A tyrosine on one of the target's helices lay at the heart of this site, with methionine, leucine and arginine side chains from the binder gathered around it. The target was a Corynebacterium protein containing a ferric siderophore reductase C-terminal domain, and the binder was a 70-residue, four-helix miniprotein. All structures were computed, as was every judgment that a change raised, lowered or preserved binding; nothing was measured.

Target sequence: MSLPWASLVADSPRFEQFVFGGSEVTGTDWVPESVRAGAEQFRLPERQLAQLWWYSFGNSVIAPAVHLMVGYEAIPSLDFSAGRVTREGFWCGFHTEQSAESAKAAGAELAESVAPLIDVLGSTFELRPAPLWALTADALRQSALEAGNENFDPVLGVEVARDLIAGLGKGAEVDFSAVVDGEIMAFDPSLGDGCFVFARRMSCCMVYRSPGSGLCTSCPKRPDARREADMIALADSAY

Starting binder: SDEEYQKLLIEAVDLMEDHPDGKNNEELVEIFKKLIKVIKDDPKRKEVKPLIANMLMRHGNYDAAIELLS

The predicted pose of the binder on its target:
Amino acid sequence: MSLPWASLVADSPRFEQFVFGGSEVTGTDWVPESVRAGAEQFRLPERQLAQLWWYSFGNSVIAPAVHLMVGYEAIPSLDFSAGRVTREGFWCGFHTEQSAESAKAAGAELAESVAPLIDVLGSTFELRPAPLWALTADALRQSALEAGNENFDPVLGVEVARDLIAGLGKGAEVDFSAVVDGEIMAFDPSLGDGCFVFARRMSCCMVYRSPGSGLCTSCPKRPDARREADMIALADSAY
Amino acid sequence: SDEEYQKLLIEAVDLMEDHPDGKNNEELVEIFKKLIKVIKDDPKRKEVKPLIANMLMRHGNYDAAIELLS
């Protein structure tokens, strides 16, 4: 049975060019050219441009596949050699007809698939591998949480996030928090589909320095559930 | 200006690389606030905005991402 890429794209048109567009690439020799294709658009030195390229890779290659895992009951394989990696200048994509056994297996496949890309970024642009692995873990985690919140299945979003990271074998553990009826609390599966889940990336030390004695505007402990739902919808429309 | 855009984005990207665990979030928030003002109304940044908005959201900067896209 084919993977439901068409359904994903119909619901999230921002993924269309990443899933169905671009020209197929193989190996790693294409990576420096793809990075450099963004030079005029982003106006960055090559090192920072390459790091931005890796952020973009998470949005365009990793996120659509993870959205299938949470919202569409399908687990695409993240073995790039068994699928089709594509590029259109700076922008990358991915499509496959192969399934993985589990989200954990897909995470392990991704680790093997991206390792040579991370190596090329390091050797060509002098990027350190640990931050690139951390960004890879972030892309997996955030994509799973976004998909869970968007599809009203935040429990599955957390489960898929944890499984993907366990398979990847990189990246720090994070705490998960939930917004329920305007209140923040620790995530617990018993909260069900009535919560909005996010990862906590910061300590609360900045709260004491904020005017008005509240949380900073970007602090995870100050989410407005309505605003965050609007942010997910807005992010979907932007991509 | 282009120089200010480059300076701010380089600074943000370097900070994220140096502190992938997010411990530098306060510094990043201040940089992103300035970056939003430089990018928001620049038509040359149309395709850059979604990528930067995603960066902001990954680092917990949802208010800034909304402002950039609105």
């Amino acid at each position: 049975m084919s993977l439901p890429w068409a359904s994903l794209v119909a619901d999230s048109p921002r993924f269309e060019q990443f899933v169905f567009g671009g020209s197929e690439v193989t190996g790693t020799d294409w990576v420096p050219e793809s990075v450099r294709a963004g030079a005029e658009q982003f106006r960055l030195p090559e090192r920072q441009l390459a790091q931005l390229w890796w952020y973009s890779f998470g949005n365009s290659v990793i996120a659509p596949a993870v959205h299938l895992m949470v919202g569409y009951e399908a687990i695409p394989s993240l073995d790039f050699s068994a699928g089709r990696v594509t590029r259109e200048g700076f922008w990358c994509g991915f499509h496959t007809e192969q399934s993985a056994e589990s989200a954990k297996a897909a995470g392990a496949e991704l680790a093997e698939s991206v390792a040579p890309l991370i190596d090329v970024l390091g050797s060509t642009f002098e990027l350190r591998p640990a931050p690139l692995w951390a960004l890879t873990a972030d892309a997996l985690r955030q994509s799973a949480l976004e998909a869970g919140n968007e599809n009203f299945d935040p429990v599955l979003g957390v489960e898929v996030a944890r499984d993907l990271i366990a398979g990847l074998g990189k990246g720090a553990e994070v705490d998960f928090s939930a917004v329920v009826d305007g209140e923040i609390m620790a995530f617990d599966p018993s909260l069900g589909d009535g919560c909005f889940v996010f990862a906590r990336r910061m300590s609360c030390c900045m709260v004491y320095r904020s005017p008005g004695s509240g949380l900073c505007t970007s602090c995870p402990k100050r989410p407005d559930a309505r605003r965050e739902a609007d942010m997910i919808a807005l992010a979907d429309s932007a991509y | 200006s282009d120089e200010e855009y480059q300076k701010l984005l380089i600074e943000a990207v370097d900070l994220m690389e140096d502190h992938p665990d997010g411990k530098n979030n306060e510094e990043l928030v201040e940089i992103f606030k300035k970056l939003i003002k430089v990018i928001k109304d620049d038509p040359k940044r149309k395709e850059v905005k979604p990528l930067i908005a995603n960066m902001l959201m990954r680092h917990g900067n949802y208010d800034a991402a909304i402002e950039l896209l609105s």

That tyrosine was Y55. Binder helices 1 and 3 flanked it, while helix 4 lay against the target's C-terminal helix. Each candidate was made from the best design so far, the parent, and compared with it.

The first candidate combined E47Q and V48Q in binder helix 3, where E47 hydrogen-bonded to target Q41 and V48 rested on target F42. The binder was predicted to bind less tightly, and no reliable pose emerged. Putting a polar amide against a phenyl ring may have been costly, but so may losing the acid. The starting design remained the parent.

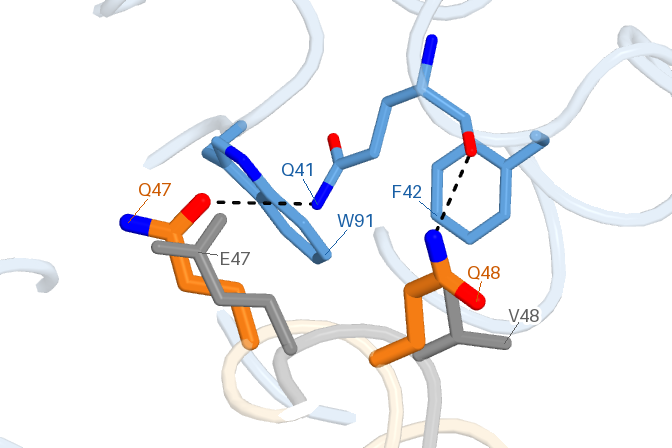
E47Q and V48Q near target Q41, F42 and W91, with old side chains gray, new ones orange and target residues blue. Each close-up shows one of several predicted models, with close polar atoms joined by dashes; the description keeps to bonds found in a majority of the models.

Y5F and V13H came next, in helix 1. Y5 lay against target F42 and hydrogen-bonded to its backbone, while V13 sat against target Q48 and Q51. The pair yielded a far weaker predicted grip, with no trustworthy placement on the target. Phenylalanine lacks the hydroxyl that presumably made the bond, and histidine is bulkier and more polar than valine, so either could have been responsible.

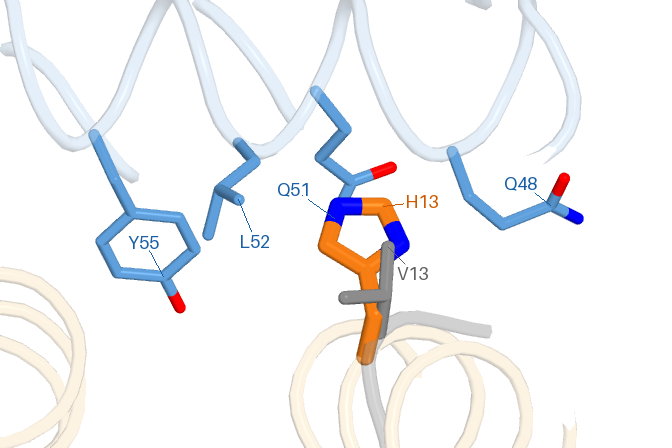
V13H, with the variant laid onto the parent's pose, among target Q48, Q51, L52 and Y55.

N61E changed a residue in the loop before helix 4 that had no consistent contact with the target. Computed binding improved, and the candidate became the parent. The glutamate found no steady partner either, and the binder actually lost packing on target Y239 and A235 and a backbone hydrogen bond to R201. The contacts did not explain the gain.

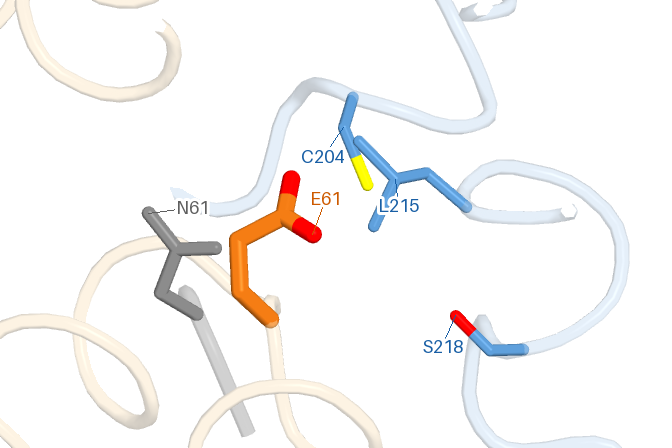
N61E, shown with target C204, L215 and S218.

The next candidate paired I10Y with E61D. In helix 1, I10 nestled against target P45 and Q48; the loop glutamate still had no regular partner. With these substitutions the modelled complex was weaker. Y10 touched the same residues and D61 remained free, but binder Y5 moved its hydrogen bond from target F42 to Q41, and binder D14 lost its bond to Q48. The larger ring may have nudged helix 1, though the shorter acid could also have contributed.

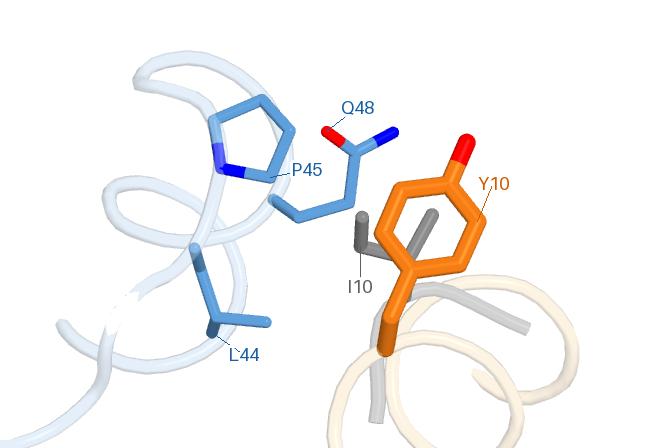
I10Y beside target L44, P45 and Q48.

E17A was then combined with E26D. In helix 1, E17 formed salt bridges with target R47 and R128, hydrogen-bonded to R128 through the backbone, and touched Q51 and P131. E26, in helix 2, had no stable contact. The variant showed essentially unchanged predicted binding, and the parent stayed. A17 only grazed Q51 and P131, and D26 engaged nothing. New contacts elsewhere, including a salt bridge from binder R58 to target E146, may have offset the loss.

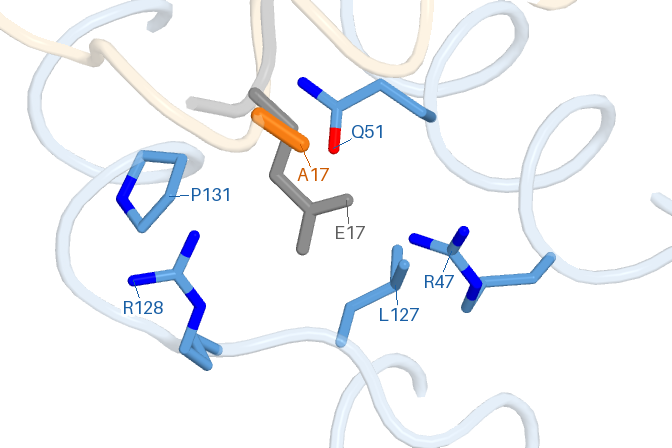
E17A with target R47, Q51, L127, R128 and P131.

D2E and P50I altered helices 1 and 3, where D2 paired with target R43 and P50 lay against target Y239. The modelled interface was plausibly more stable, and both substitutions were carried forward. The pose shifted: E2 kept the salt bridge and now packed against R43, I50 stayed on Y239, and binder Y62 reached target P223. Longer reach at position 2 or a larger nonpolar group at 50 could have helped, but their effects were not separated.

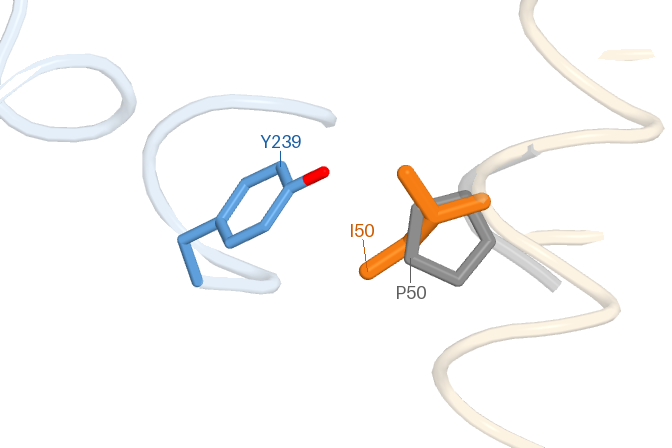
P50I against target Y239.

G22A added a methyl group in the loop after helix 1, where the glycine just brushed target R201. This binder was expected to bind less tightly than its parent. A22 did pack on R201, and binder E17 gained contact with target Q51, so the cost perhaps lay in the loop itself: glycine allows backbone angles that alanine finds strained.

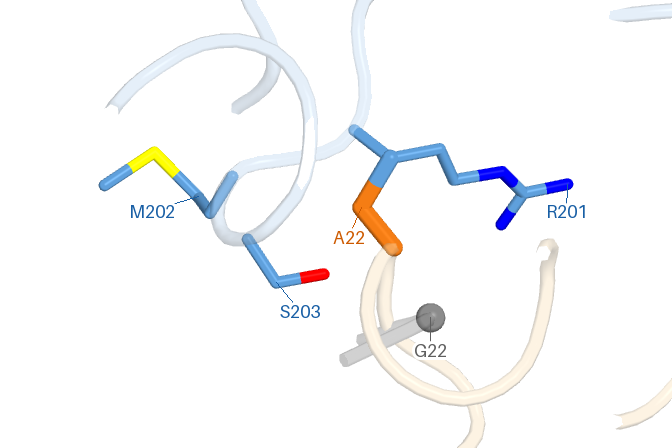
G22A beside target R201, M202 and S203.

K46D reversed a charge at the start of helix 3, where the lysine hydrogen-bonded to the backbone of target A238. It yielded a binder predicted to grip less firmly. The pose moved, and D46 was left only skimming target Q41. A short carboxylate cannot donate a hydrogen bond to a backbone carbonyl, which probably cost this hold on the target's tail.

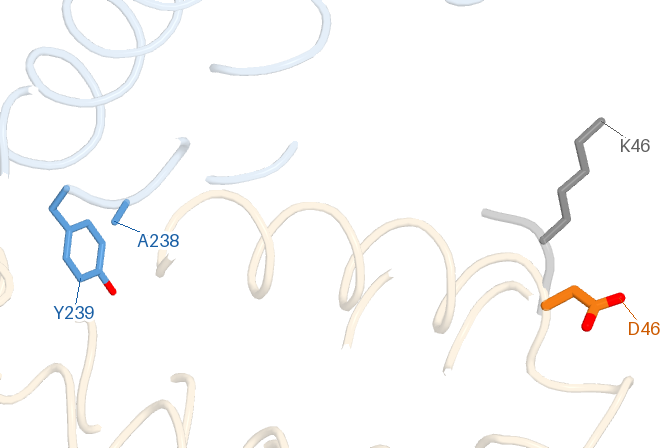
K46D near target A238 and Y239.

I50F placed an aromatic ring in helix 3, where the isoleucine touched target Y239. The computed verdict was improved binding, making this the new parent. F50 spread across target A235, A238 and Y239, while helix 4 traded contacts, with Y62 leaving target F196 and M231 for D224. The broad ring probably covered the small alanines and the tyrosine better than a branched side chain could.

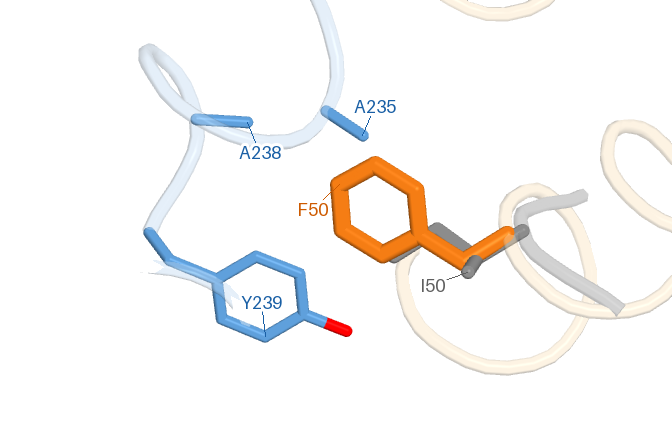
I50F against target A235, A238 and Y239.

N54D changed a helix 3 residue that hydrogen-bonded to target Y55 and N59. Once it was introduced, the predicted complex was weaker. D54 kept those bonds, but the pose shifted and binder E47 lost its bond to target Q41. A charge in the middle of an interface is expensive to strip of water, and nearby target E146 may also have repelled it.

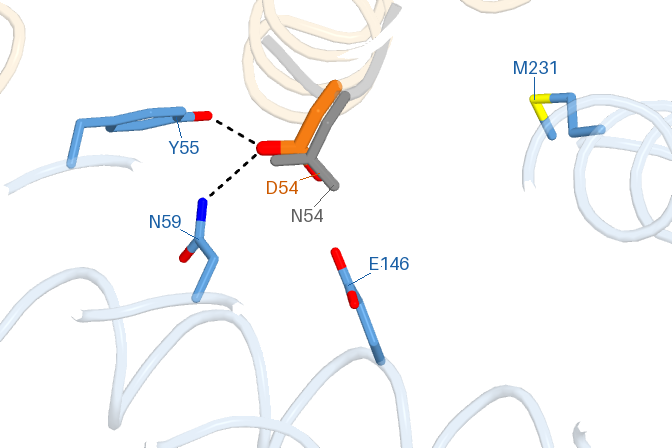
N54D among target Y55, N59, E146 and M231.

E26P fell in helix 2, where the glutamate, in this parent, formed a salt bridge with target K221. The variant showed much poorer predicted binding. P26 made no lasting contact, and binder M57 and Y62 came away from target E228 and D224. Since aspartate had been tolerated here alongside E17A, the likely trouble was removing the charge, imposing proline's rigid backbone, or both.

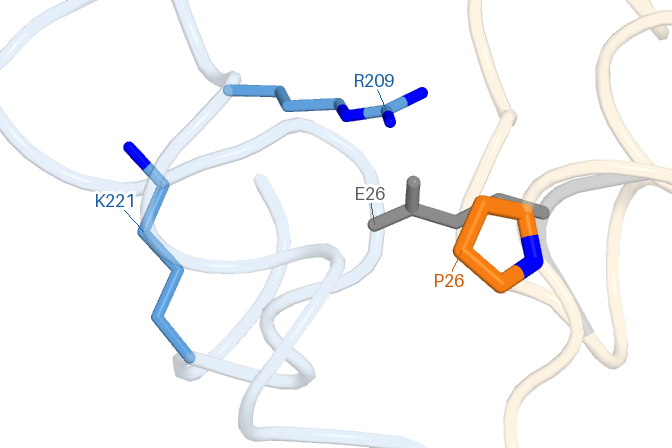
E26P with target R209 and K221.

Q6R replaced a helix 1 glutamine that hydrogen-bonded to the backbone of target R43. The modelled interface was far less stable. R6 lay against R43 without that bond, and binder E47 lost its bond to target Q41. Exchanging a neutral amide for a positive charge beside an arginine was the likely problem, especially with binder R45 in the same neighbourhood.

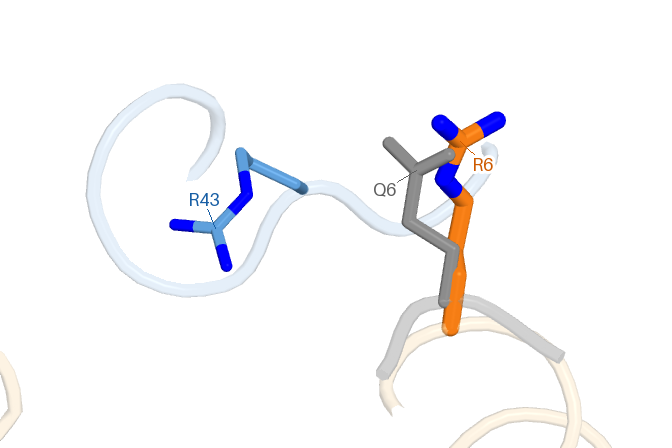
Q6R beside target R43.

D21E and E47D lengthened one acid and shortened another. In the loop after helix 1, D21 lightly touched target D138 and R201; in helix 3, E47 hydrogen-bonded to target Q41 and leaned on W91. The resulting binder was predicted to bind less tightly. E21 reached target A172, and D47 kept its predecessor's partners, while binder M57 and Y62 slipped off target E228 and D224. The contacts singled out neither substitution.

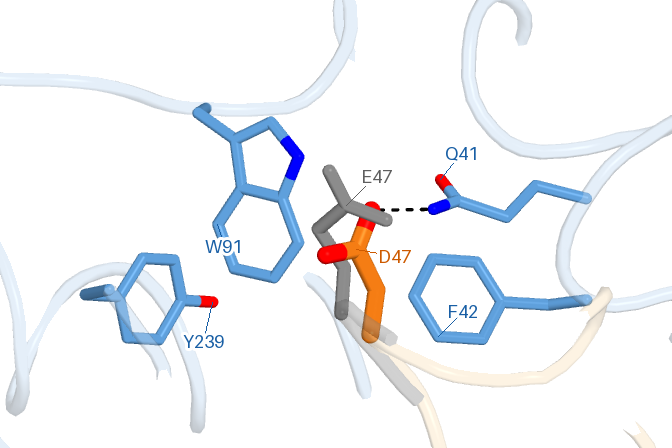
E47D among target Q41, F42, W91 and Y239.

L9M and N24D followed. In helix 1, L9 rested on target L44, and the loop residue N24 made only glancing contact with target R201 and S203. Together they yielded a firmer predicted grip, and both were carried forward. M9 stayed on L44, while D24 packed against R201 and hydrogen-bonded to S203. An acid plausibly suited this positively charged patch, although the flexible methionine may have shared the credit.

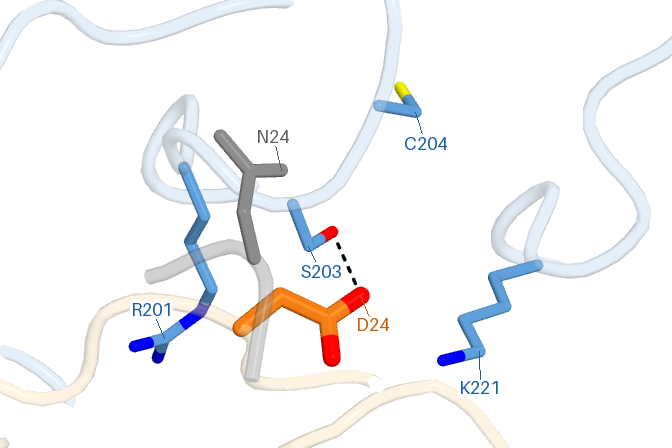
N24D with target R201, S203, C204 and K221.

E17A returned, this time with F50I. E17 bridged target R47 and R128 and packed on Q51, R128 and P131, while F50 lay on target Y239. Computed binding worsened. The pose shifted, A17 retained only Q51, and I50 touched A238 and Y239. Binder P20 also left target P131, and binder L51 left S56 and W91. Both the lost salt bridges and the lost ring were plausible causes.

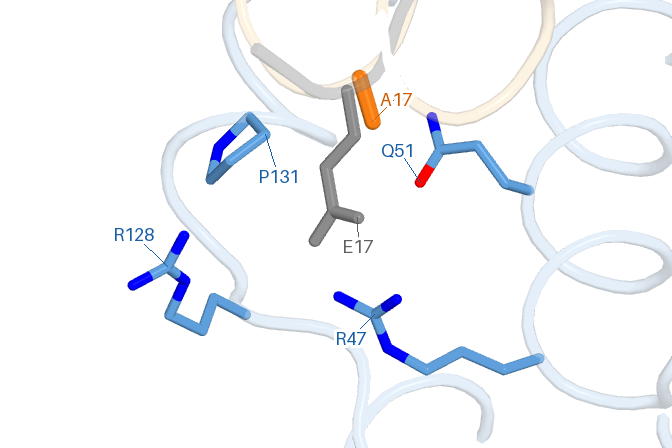
E17A, made together with F50I, beside target R47, Q51, R128 and P131.

E17A was also made alone, removing the same glutamate from between target R47 and R128. The predicted complex was far weaker. A17 again touched only Q51, and binder R58 lost its salt bridge to target E146, the very bridge gained when E17A was tolerated alongside E26D. The glutamate therefore seemed important in this parent, though its value depended on context. The milder loss in combination with F50I went unexplained.

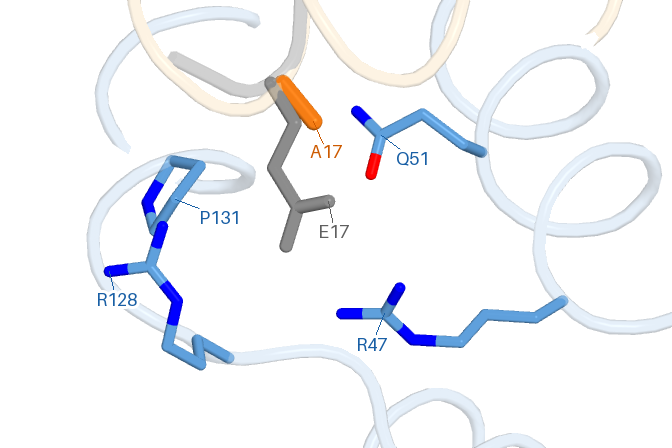
E17A alone, beside target R47, Q51, R128 and P131.

E47D and N54D were combined in helix 3, where E47 lay against target Q41 and W91, and N54 hydrogen-bonded to target Y55 and N59. The variant showed poorer predicted binding. D47 gained hydrogen bonds to Q41 and W91, and D54 kept the asparagine's partners, but binder R58 lost target E146 and binder E61 lost K221. This fitted the earlier suspicion of an unwelcome charge at 54, without clearing D47.

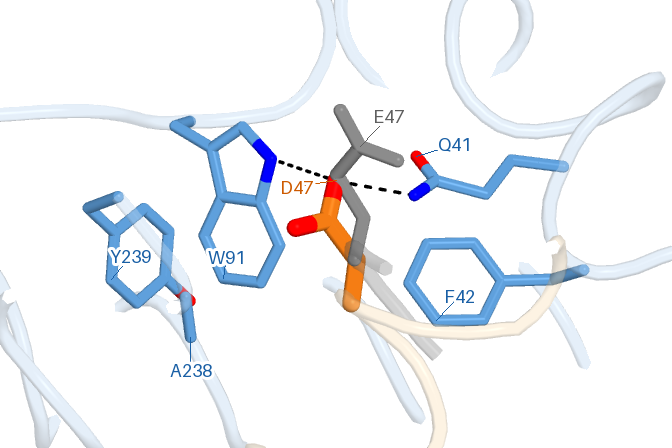
E47D with target Q41, F42, W91, A238 and Y239.

The best design overall carried D2E, L9M, N24D, P50F and N61E. It was predicted to bind far better than the starting design, with a confidently modelled interface.

Final binder: SEEEYQKLMIEAVDLMEDHPDGKDNEELVEIFKKLIKVIKDDPKRKEVKFLIANMLMRHGEYDAAIELLS

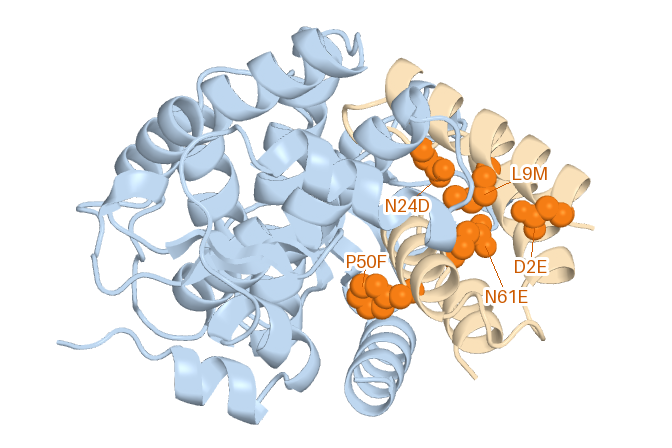
The final complex, with the target pale blue, the binder pale orange and side chains that differ from the start as orange spheres.

The predictions favored a nonpolar centre, with binder M16, L51 and M55 around target Y55, though these were never varied. Beside them, they favored a neutral amide at binder 54 for target Y55 and N59, and an aromatic ring at 50 for Y239. Binder R58 reached target N59 and E146, and Y62, D63, I66 and L69 held the target's C-terminal stretch.

Along helix 1, the favored design kept glutamine at 6 for the backbone of target R43, tyrosine at 5 for F42, and aliphatic side chains at 9, 10 and 13. Acids faced the target's basic rim: binder 2 at R43, 17 at R47 and R128, 24 near R201, 61 near K221 and 63 at R227. Of these, only 17 and 61 were tested singly.

The predictions argued against arginine at binder 6, alanine at 22, proline at 26, aspartate at 46 or 54, and, in the final design, alanine at 17. Changes at 5, 10, 13, 21, 47 and 48 fared poorly too, but only in pairs. Extra contacts alone were a poor guide to predicted binding; matching the local charge and sparing the binder's backbone appeared to matter more.